A binder to this site on the ribonuclease P protein component from Chrysiogenaceae faces two kinds of chemistry at once. Small nonpolar side chains on the target's strands and a helical tyrosine offer a surface for packing, while the surrounding arginines and lysines carry positive charge. The binder is a 118-residue nanobody, numbered sequentially along its chain rather than by an antibody convention. None of the designs has been made or tested, and all structures and binding effects are computed.

Target sequence, possibly one domain of the protein: MRTGKEFQEVYRHGKVFRNRHFVLVWHEGKPMKVGVVASKKVGNAVVRNRLKRCMREAFRLHRSHLTREGAMVLAARPSARDLKGRQVVESIVGLLRQARLL

Starting nanobody: QVQLVESGGGLVQAGGSLRLSCVVSGSISSNNTMGWYRQAPGKQRELVAAIRSGGKTAYVDSVKGRFTISKDNAKKTVYLQMNSLKPEDTADYFCNLWNILDEDANVWGQGTQVTVSS

Modelled complex:
Amino acid sequence: MRTGKEFQEVYRHGKVFRNRHFVLVWHEGKPMKVGVVASKKVGNAVVRNRLKRCMREAFRLHRSHLTREGAMVLAARPSARDLKGRQVVESIVGLLRQARLL
Amino acid sequence: QVQLVESGGGLVQAGGSLRLSCVVSGSISSNNTMGWYRQAPGKQRELVAAIRSGGKTAYVDSVKGRFTISKDNAKKTVYLQMNSLKPEDTADYFCNLWNILDEDANVWGQGTQVTVSS
Repeated sequence: MRTGKEFQEVYRHGKVFRNRHFVLVWHEGKPMKVGVVASKKVGNAVVRNRLKRCMREAFRLHRSHLTREGAMVLAARPSARDLKGRQVVESIVGLLRQARLL
Repeated sequence: QVQLVESGGGLVQAGGSLRLSCVVSGSISSNNTMGWYRQAPGKQRELVAAIRSGGKTAYVDSVKGRFTISKDNAKKTVYLQMNSLKPEDTADYFCNLWNILDEDANVWGQGTQVTVSS
């Protein structure tokens, strides 16, 4: 379970950053990990699973460039429904920069 | 489902104090935040104070140093201690619960009136 019990500290204490398409909750500390969330408001299971894959890929592509170590939760907002993979990456990169993680 | 019931409002003189309570029925998750909003006649509803599940708090500037938000997890209750009350604090005060991942998923209480006389 990507956003369940193991992410409670992120939810309880993490800093929250938002842009139009995504929410990032960040809590500094080891080990580095990411959880991805797409609620039913975003779309059906096919849409949600595709977005989650894109979100994980965005994290994977930039993991080695992050300036700090910690746990994060990335959540898709309904406006992310129709984003393509490149758009997902660009939007998440913007959010990581907003959080000063890139 | 989650329901919120406020209490503790009333009439108080300027400089006085009140404590608002908000009792939560139903389940609260770690990604929920609770807070107090207020709405004066003819004005838009505004956030007054918020408390995260981990205890971190935030306040609007006009109440900092005078108001304190706190919670009692065992009683599933959120409090707003209001000290040094001013006439401009007069408003309906509403308890609110929302999800940090989905700010549109809100639960509101019915409100409790606070009137501060000069």

In the starting model, the binder's CDR3 loop lays Ile100 and Leu101 against the nonpolar surface and pairs Asp102 and Glu103 with basic target residues. CDR1 touches the target's Tyr11, and CDR2 hydrogen-bonds to the backbone nearby. Each candidate is compared with the parent, the best design up to that point.

## Candidate 1: position 31

Mutating Asn31 to Asp in CDR1 sharply reduces predicted binding. The parent's asparagine packs against the target's Tyr11, whereas the candidate has no reliable pose. Aspartate keeps the shape and adds a negative charge, but the contacts do not explain so large an effect.

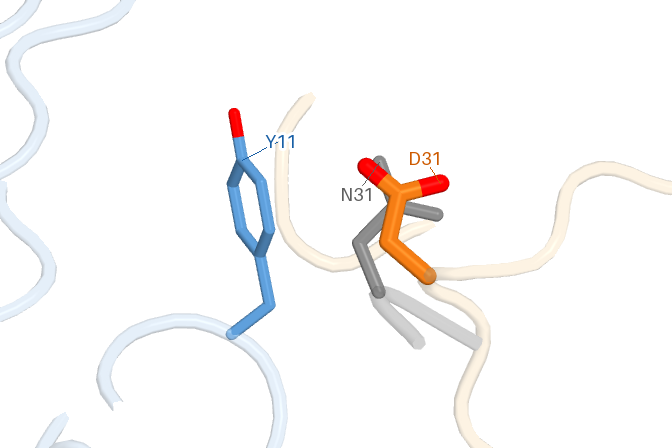
Asn31 to Asp beside the target's Tyr11, with the old side chain in gray, the new one in orange and target residues in blue. Dashes in these pictures mark polar contacts in a single prediction; a bond that most other predictions lack is treated as absent in the text.

## Candidate 2: position 101

Leu101 to Thr in CDR3 is computed to be highly unfavorable for binding. Leucine rests against the target's Tyr11, Val37, Val73 and Ala75, and with threonine the binder cannot be placed with confidence. A shorter side chain bearing a hydroxyl probably fills this nonpolar pocket poorly.

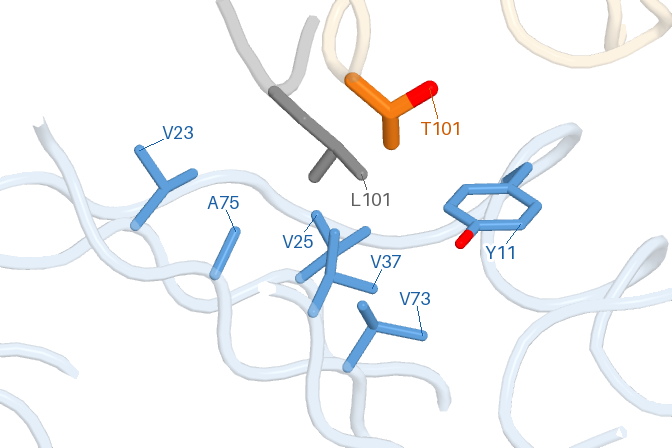
Leu101 to Thr, overlaid on the parent's pose, among the target's Tyr11, Val23, Val25, Val37, Val73 and Ala75.

## Candidate 3: positions 52 and 103

Arg52 to Asn in CDR2, together with Glu103 to Tyr in CDR3, is predicted to weaken binding greatly. In the parent, Arg52 hydrogen-bonds to the backbone of the target's Tyr11 and Gly14, and Glu103 forms salt bridges with the target's Arg18 and Arg77. No dependable pose remains. Asparagine lacks arginine's reach and tyrosine lacks glutamate's charge, so either mutation could be responsible.

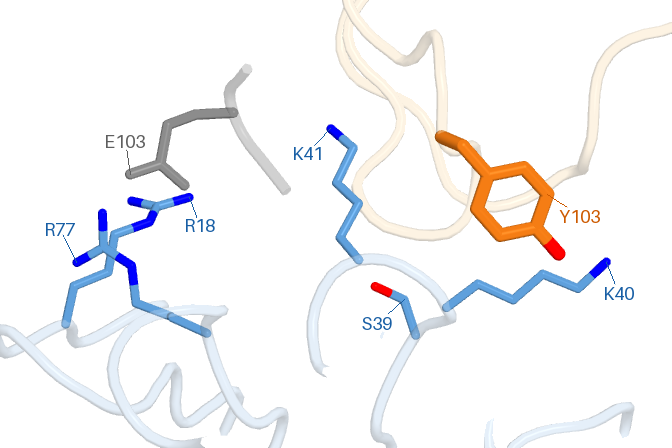
Glu103 to Tyr, overlaid on the parent's pose, near the target's Arg18, Lys41 and Arg77.

## Candidate 4: positions 101, 102 and 105

With Leu101 to Tyr, Asp102 to Glu and Ala105 to Gln, all in CDR3, the candidate comes out far behind in the prediction. Its placement on the target is uncertain. Tyrosine may be too bulky and polar for the leucine's pocket. Glutamate keeps the charge with which Asp102 pairs with the target's Lys41 but extends it farther, and glutamine enlarges a residue that only grazes that lysine. These effects cannot be separated.

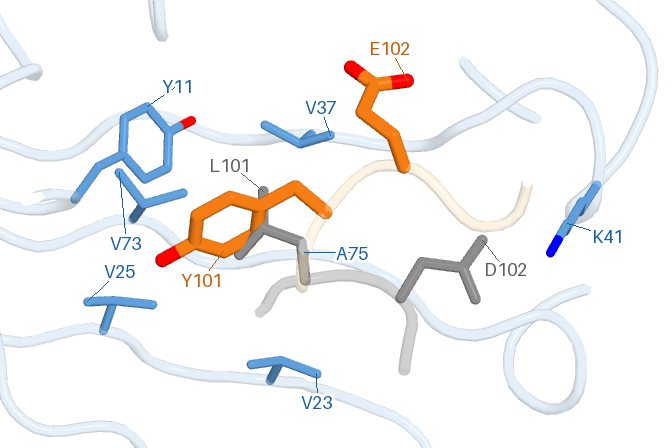
Leu101 to Tyr and Asp102 to Glu, overlaid on the parent's pose, with the target's Tyr11, Val37, Lys41, Val73 and Ala75.

## Candidate 5: positions 30, 52 and 101

Ser30 to Asp in CDR1, Arg52 to Asn and Leu101 to Ile together reduce predicted binding by a wide margin. Ser30 only brushes the target's Gln8, Tyr11 and Arg12, but the other mutations alter the backbone hydrogen bonds and the pocket packing, and no credible pose results. Isoleucine branches closer to the backbone than leucine and may fit differently, although the shortened residue 52 could account for the loss by itself.

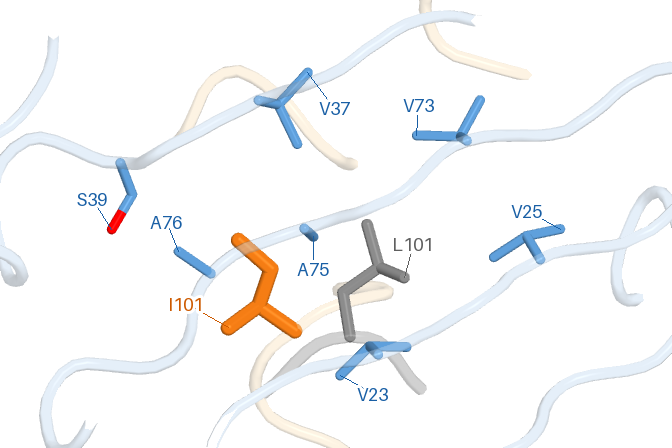
Leu101 to Ile near the target's Val23, Val25, Val37, Val73 and Ala75.

## Candidate 6: position 54

Gly54 to Tyr in CDR2 is predicted to impair binding severely. The glycine lies close enough to the target's Arg12 for a hydrogen bond between the two backbones. The tyrosine variant has no well-defined pose, which suggests that a large side chain is hard to accommodate in this close approach.

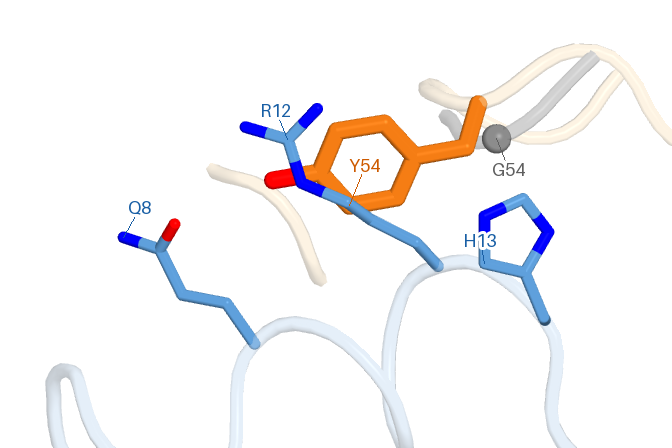
Gly54 to Tyr, overlaid on the parent's pose, beside the target's Gln8, Arg12 and His13.

## Candidate 7: position 104

For Asp104 to Ala in CDR3, predicted binding is greatly reduced. The aspartate makes only glancing contact with the target's Lys41, yet without it the model finds no reliable pose. That contact hardly explains the result. The carboxylate may support the loop's shape or complement the local positive charge.

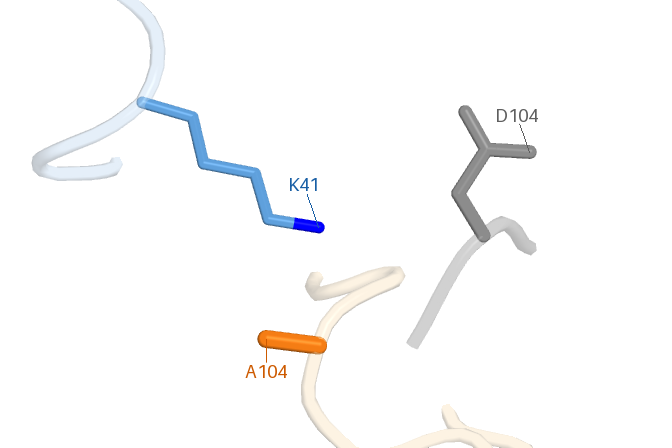
Asp104 to Ala, overlaid on the parent's pose, near the target's Lys41.

## Candidate 8: position 98

For Trp98 to Lys in CDR3, predicted binding is improved. Neither residue makes lasting contact with the target, so the contacts offer no explanation. Exchanging a bulky aromatic group for a flexible, charged one may affect how the loop sits. The candidate becomes the parent, and Lys98 is carried forward.

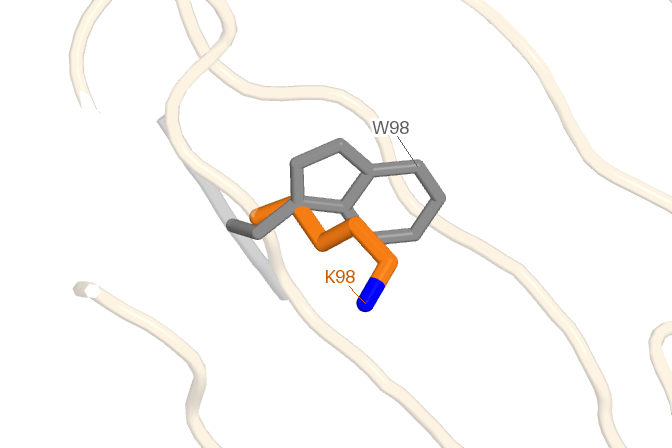
Trp98 to Lys, with no target residue close enough to be drawn.

## Candidate 9: positions 30, 53 and 103

The combination of Ser30 to Gly, Ser53 to Arg in CDR2 and Glu103 to Asp is computed to be strongly unfavorable for binding. Gly30 just reaches the target's Tyr11, and Asp103 keeps the salt bridge to the target's Arg77. Where Ser53 lightly touched Tyr11 and Arg12, the new arginine puts positive charge near Arg12. The binder also loses Arg52's hydrogen bond to the Tyr11 backbone and Ile100's packing on Val25. Charge repulsion is a plausible cause, though it is not isolated.

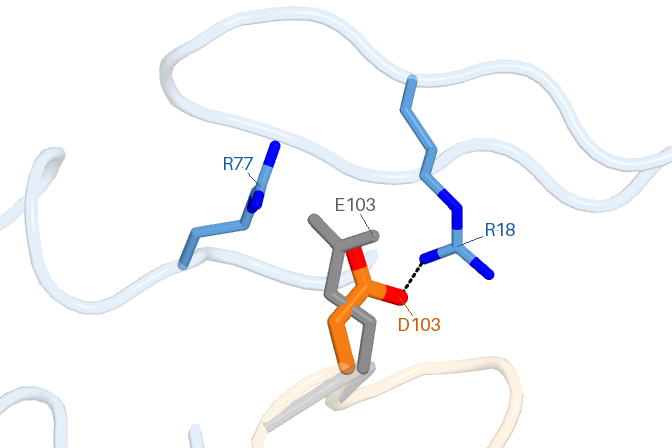
Glu103 to Asp with the target's Arg18 and Arg77.

## Candidate 10: positions 52 and 53

Arg52 to Gln with Ser53 to Tyr leaves the candidate far behind in the prediction, without a trustworthy pose. Glutamine can donate hydrogen bonds, but it may be too short to replace arginine's bonds to the backbone of the target's Tyr11 and Gly14. Tyrosine also adds bulk where serine only skims the helix, and either change may contribute.

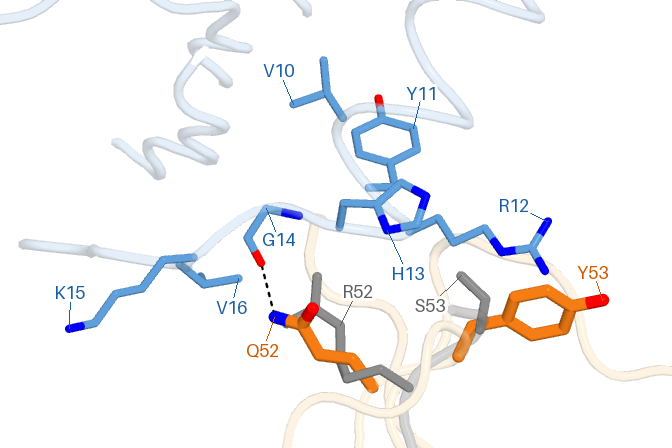
Arg52 to Gln and Ser53 to Tyr beside target residues Val10 through Val16.

## Candidate 11: positions 31, 54 and 100

Asn31 to Ser, Gly54 to Leu and Ile100 to Leu are jointly predicted to weaken binding substantially. Ser31 still packs on the target's Tyr11. Leu54 keeps the backbone hydrogen bond to the target's Arg12 and adds packing on Gln8 and Arg12, so a side chain can fit here, though perhaps at a cost. Leu100 retains isoleucine's contact with Tyr11 and its backbone hydrogen bond to Arg18, but loses Val25. The added contacts bring no net benefit, and no single mutation can be blamed.

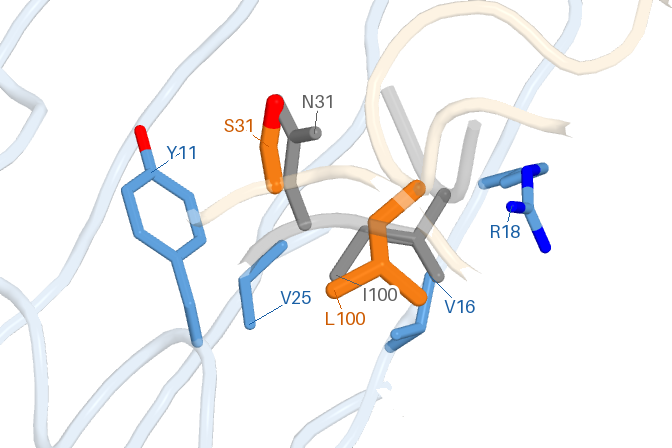
Ile100 to Leu and Asn31 to Ser with the target's Tyr11, Val16, Arg18 and Val25.

## Candidate 12: position 31

When Asn31 to Asp is made in the Lys98 parent, predicted binding is essentially unchanged. Aspartate packs on the target's Tyr11 as asparagine does, and the parent is retained. The contrast with candidate 1 suggests that the earlier loss reflects the surrounding sequence or a fragile predicted pose, rather than an inherent mismatch with Tyr11.

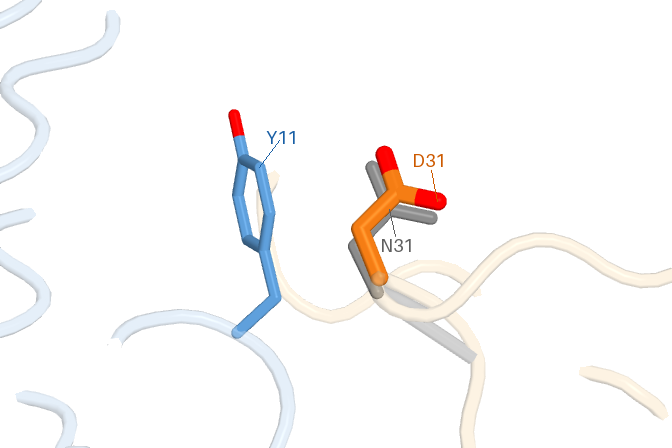
Asn31 to Asp in the Lys98 parent, beside the target's Tyr11.

## Candidate 13: positions 54 and 100

Pairing Gly54 to Tyr with Ile100 to Val is predicted to impair binding heavily. No convincing pose is found. Valine offers less nonpolar surface to the target's Tyr11 and Val25, but Tyr54 alone had the same effect in candidate 6, so little can be concluded about valine.

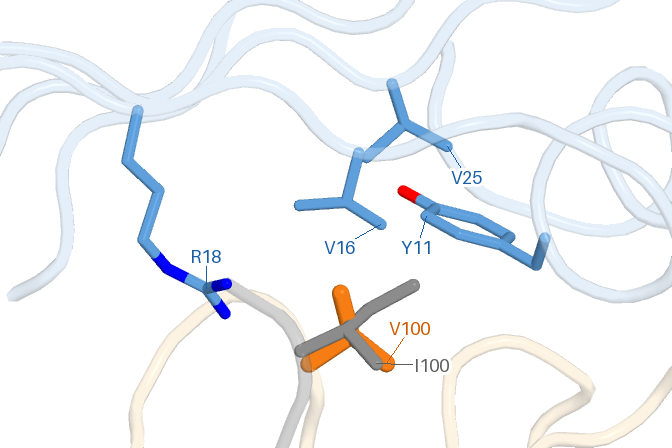
Ile100 to Val near the target's Tyr11, Val16, Arg18 and Val25.

## Candidate 14: position 52

On its own, Arg52 to Asn greatly reduces predicted binding. The parent's hydrogen bonds to the backbone of the target's Tyr11 and Gly14 give way to an unresolved pose. This isolates a mutation present in candidates 3 and 5. Together with the glutamine variant, it suggests that arginine's length and guanidinium group are needed to reach those backbone atoms.

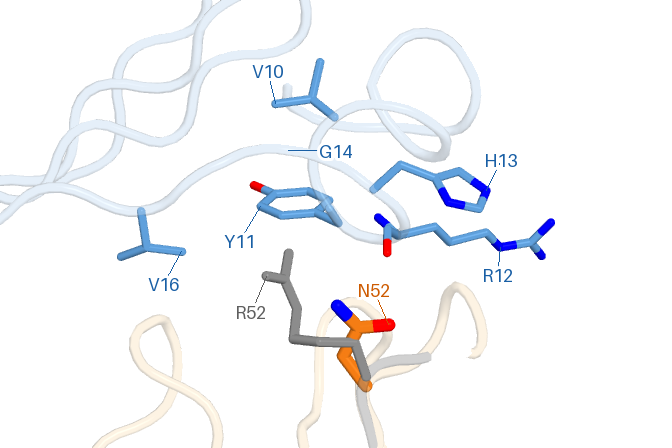
Arg52 to Asn, overlaid on the parent's pose, near the target's Tyr11, Arg12, Gly14 and Val16.

## Candidate 15: positions 30, 58 and 100

Ser30 to Val, Ala58 to Lys in CDR2 and Ile100 to Leu are together predicted to strengthen binding. Val30 packs on the target's Tyr11 and Arg12, which serine only brushed. Leu100 keeps the packing on Tyr11 and Val25 and the backbone hydrogen bond to Arg18, and it adds Val16. Residue 58 has no persistent target contact before or after. Fuller nonpolar packing is a reasonable explanation, but Leu100 also appears in the unfavorable candidate 11, and the credit belongs to the set. All three mutations pass into the new parent.

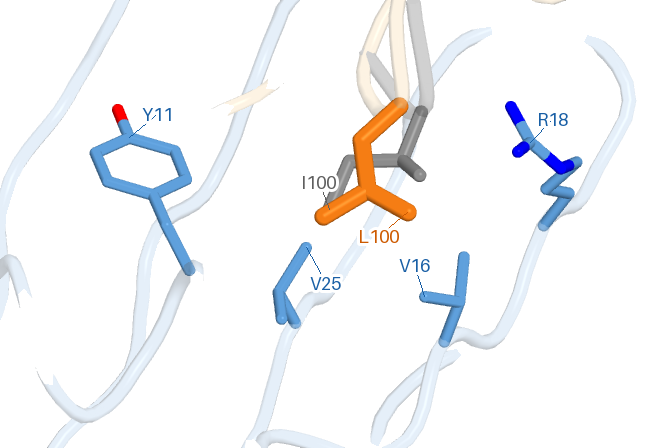
Ile100 to Leu with the target's Tyr11, Val16, Arg18 and Val25.

## Candidate 16: positions 31 and 106

With Asn31 to Asp and, in CDR3, Asn106 to Gln, the candidate comes out ahead in the prediction. Asp31 preserves the packing on the target's Tyr11, and neither residue at 106 engages the target consistently. The binder's Glu103 loses its salt bridge to Arg77, though it pairs with Arg18 in this model. These contacts do not account for the gain, and neither mutation is tested alone in this parent. Both are kept.

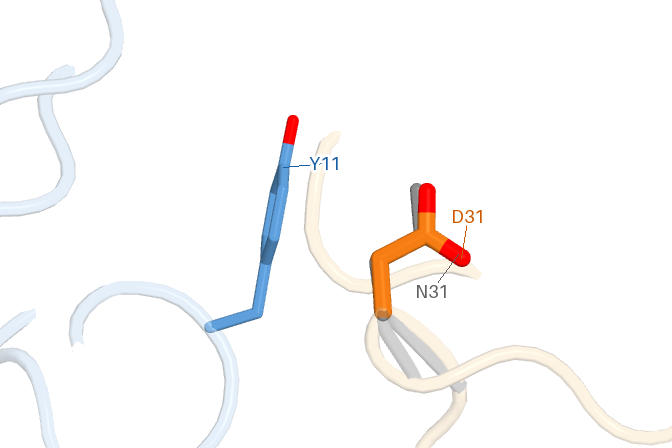
Asn31 to Asp next to the target's Tyr11.

## Resulting design and site requirements

Candidate 16 is the best design overall, with a confidently modelled interface and predicted binding far better than at the start. It carries Ser30 to Val, Asn31 to Asp, Ala58 to Lys, Trp98 to Lys, Ile100 to Leu and Asn106 to Gln.

Final nanobody: QVQLVESGGGLVQAGGSLRLSCVVSGSISVDNTMGWYRQAPGKQRELVAAIRSGGKTKYVDSVKGRFTISKDNAKKTVYLQMNSLKPEDTADYFCNLKNLLDEDAQVWGQGTQVTVSS

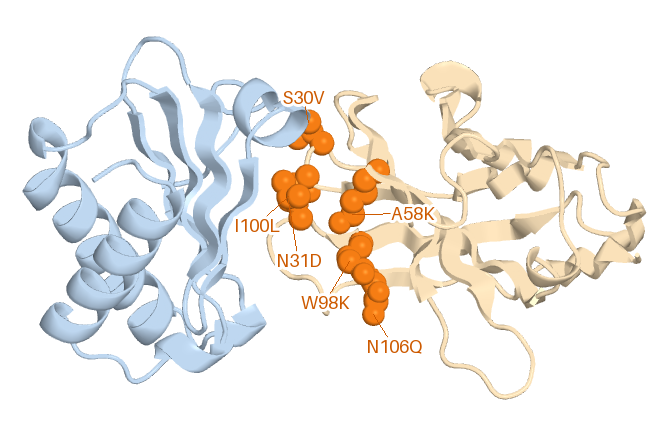
The final complex, with the target in pale blue, the binder in pale orange and side chains that differ from the start as orange spheres.

The predictions favor a binder that surrounds the target's Tyr11 with aliphatic side chains. Leu101 occupies the pocket that Tyr11 forms with Val37, Val73 and Ala75. Leu100 covers Val16 and Val25 while hydrogen-bonding to Arg18 through the backbone, and Val30 packs on Tyr11 and Arg12. Position 31 also rests on Tyr11, with asparagine or aspartate depending on context.

At the polar edges, the models favor Arg52 for the backbone of the target's Tyr11 and Gly14, and Gly54 against the backbone of Arg12. They also favor keeping CDR3 acidic, with Asp102 paired to Lys41, Glu103 paired to Arg18, and Asp104 retained despite its marginal contact. Lys98 helps in the prediction without steady target contact, while the separate contributions of Lys58 and Gln106 are unknown.

The clearest changes to avoid, by these predictions, are threonine at 101, asparagine at 52, tyrosine at 54 and alanine at 104. Positive charge at 53, near the target's Arg12, and other replacements of Leu101 also look unfavorable, although that evidence comes only from combined mutations.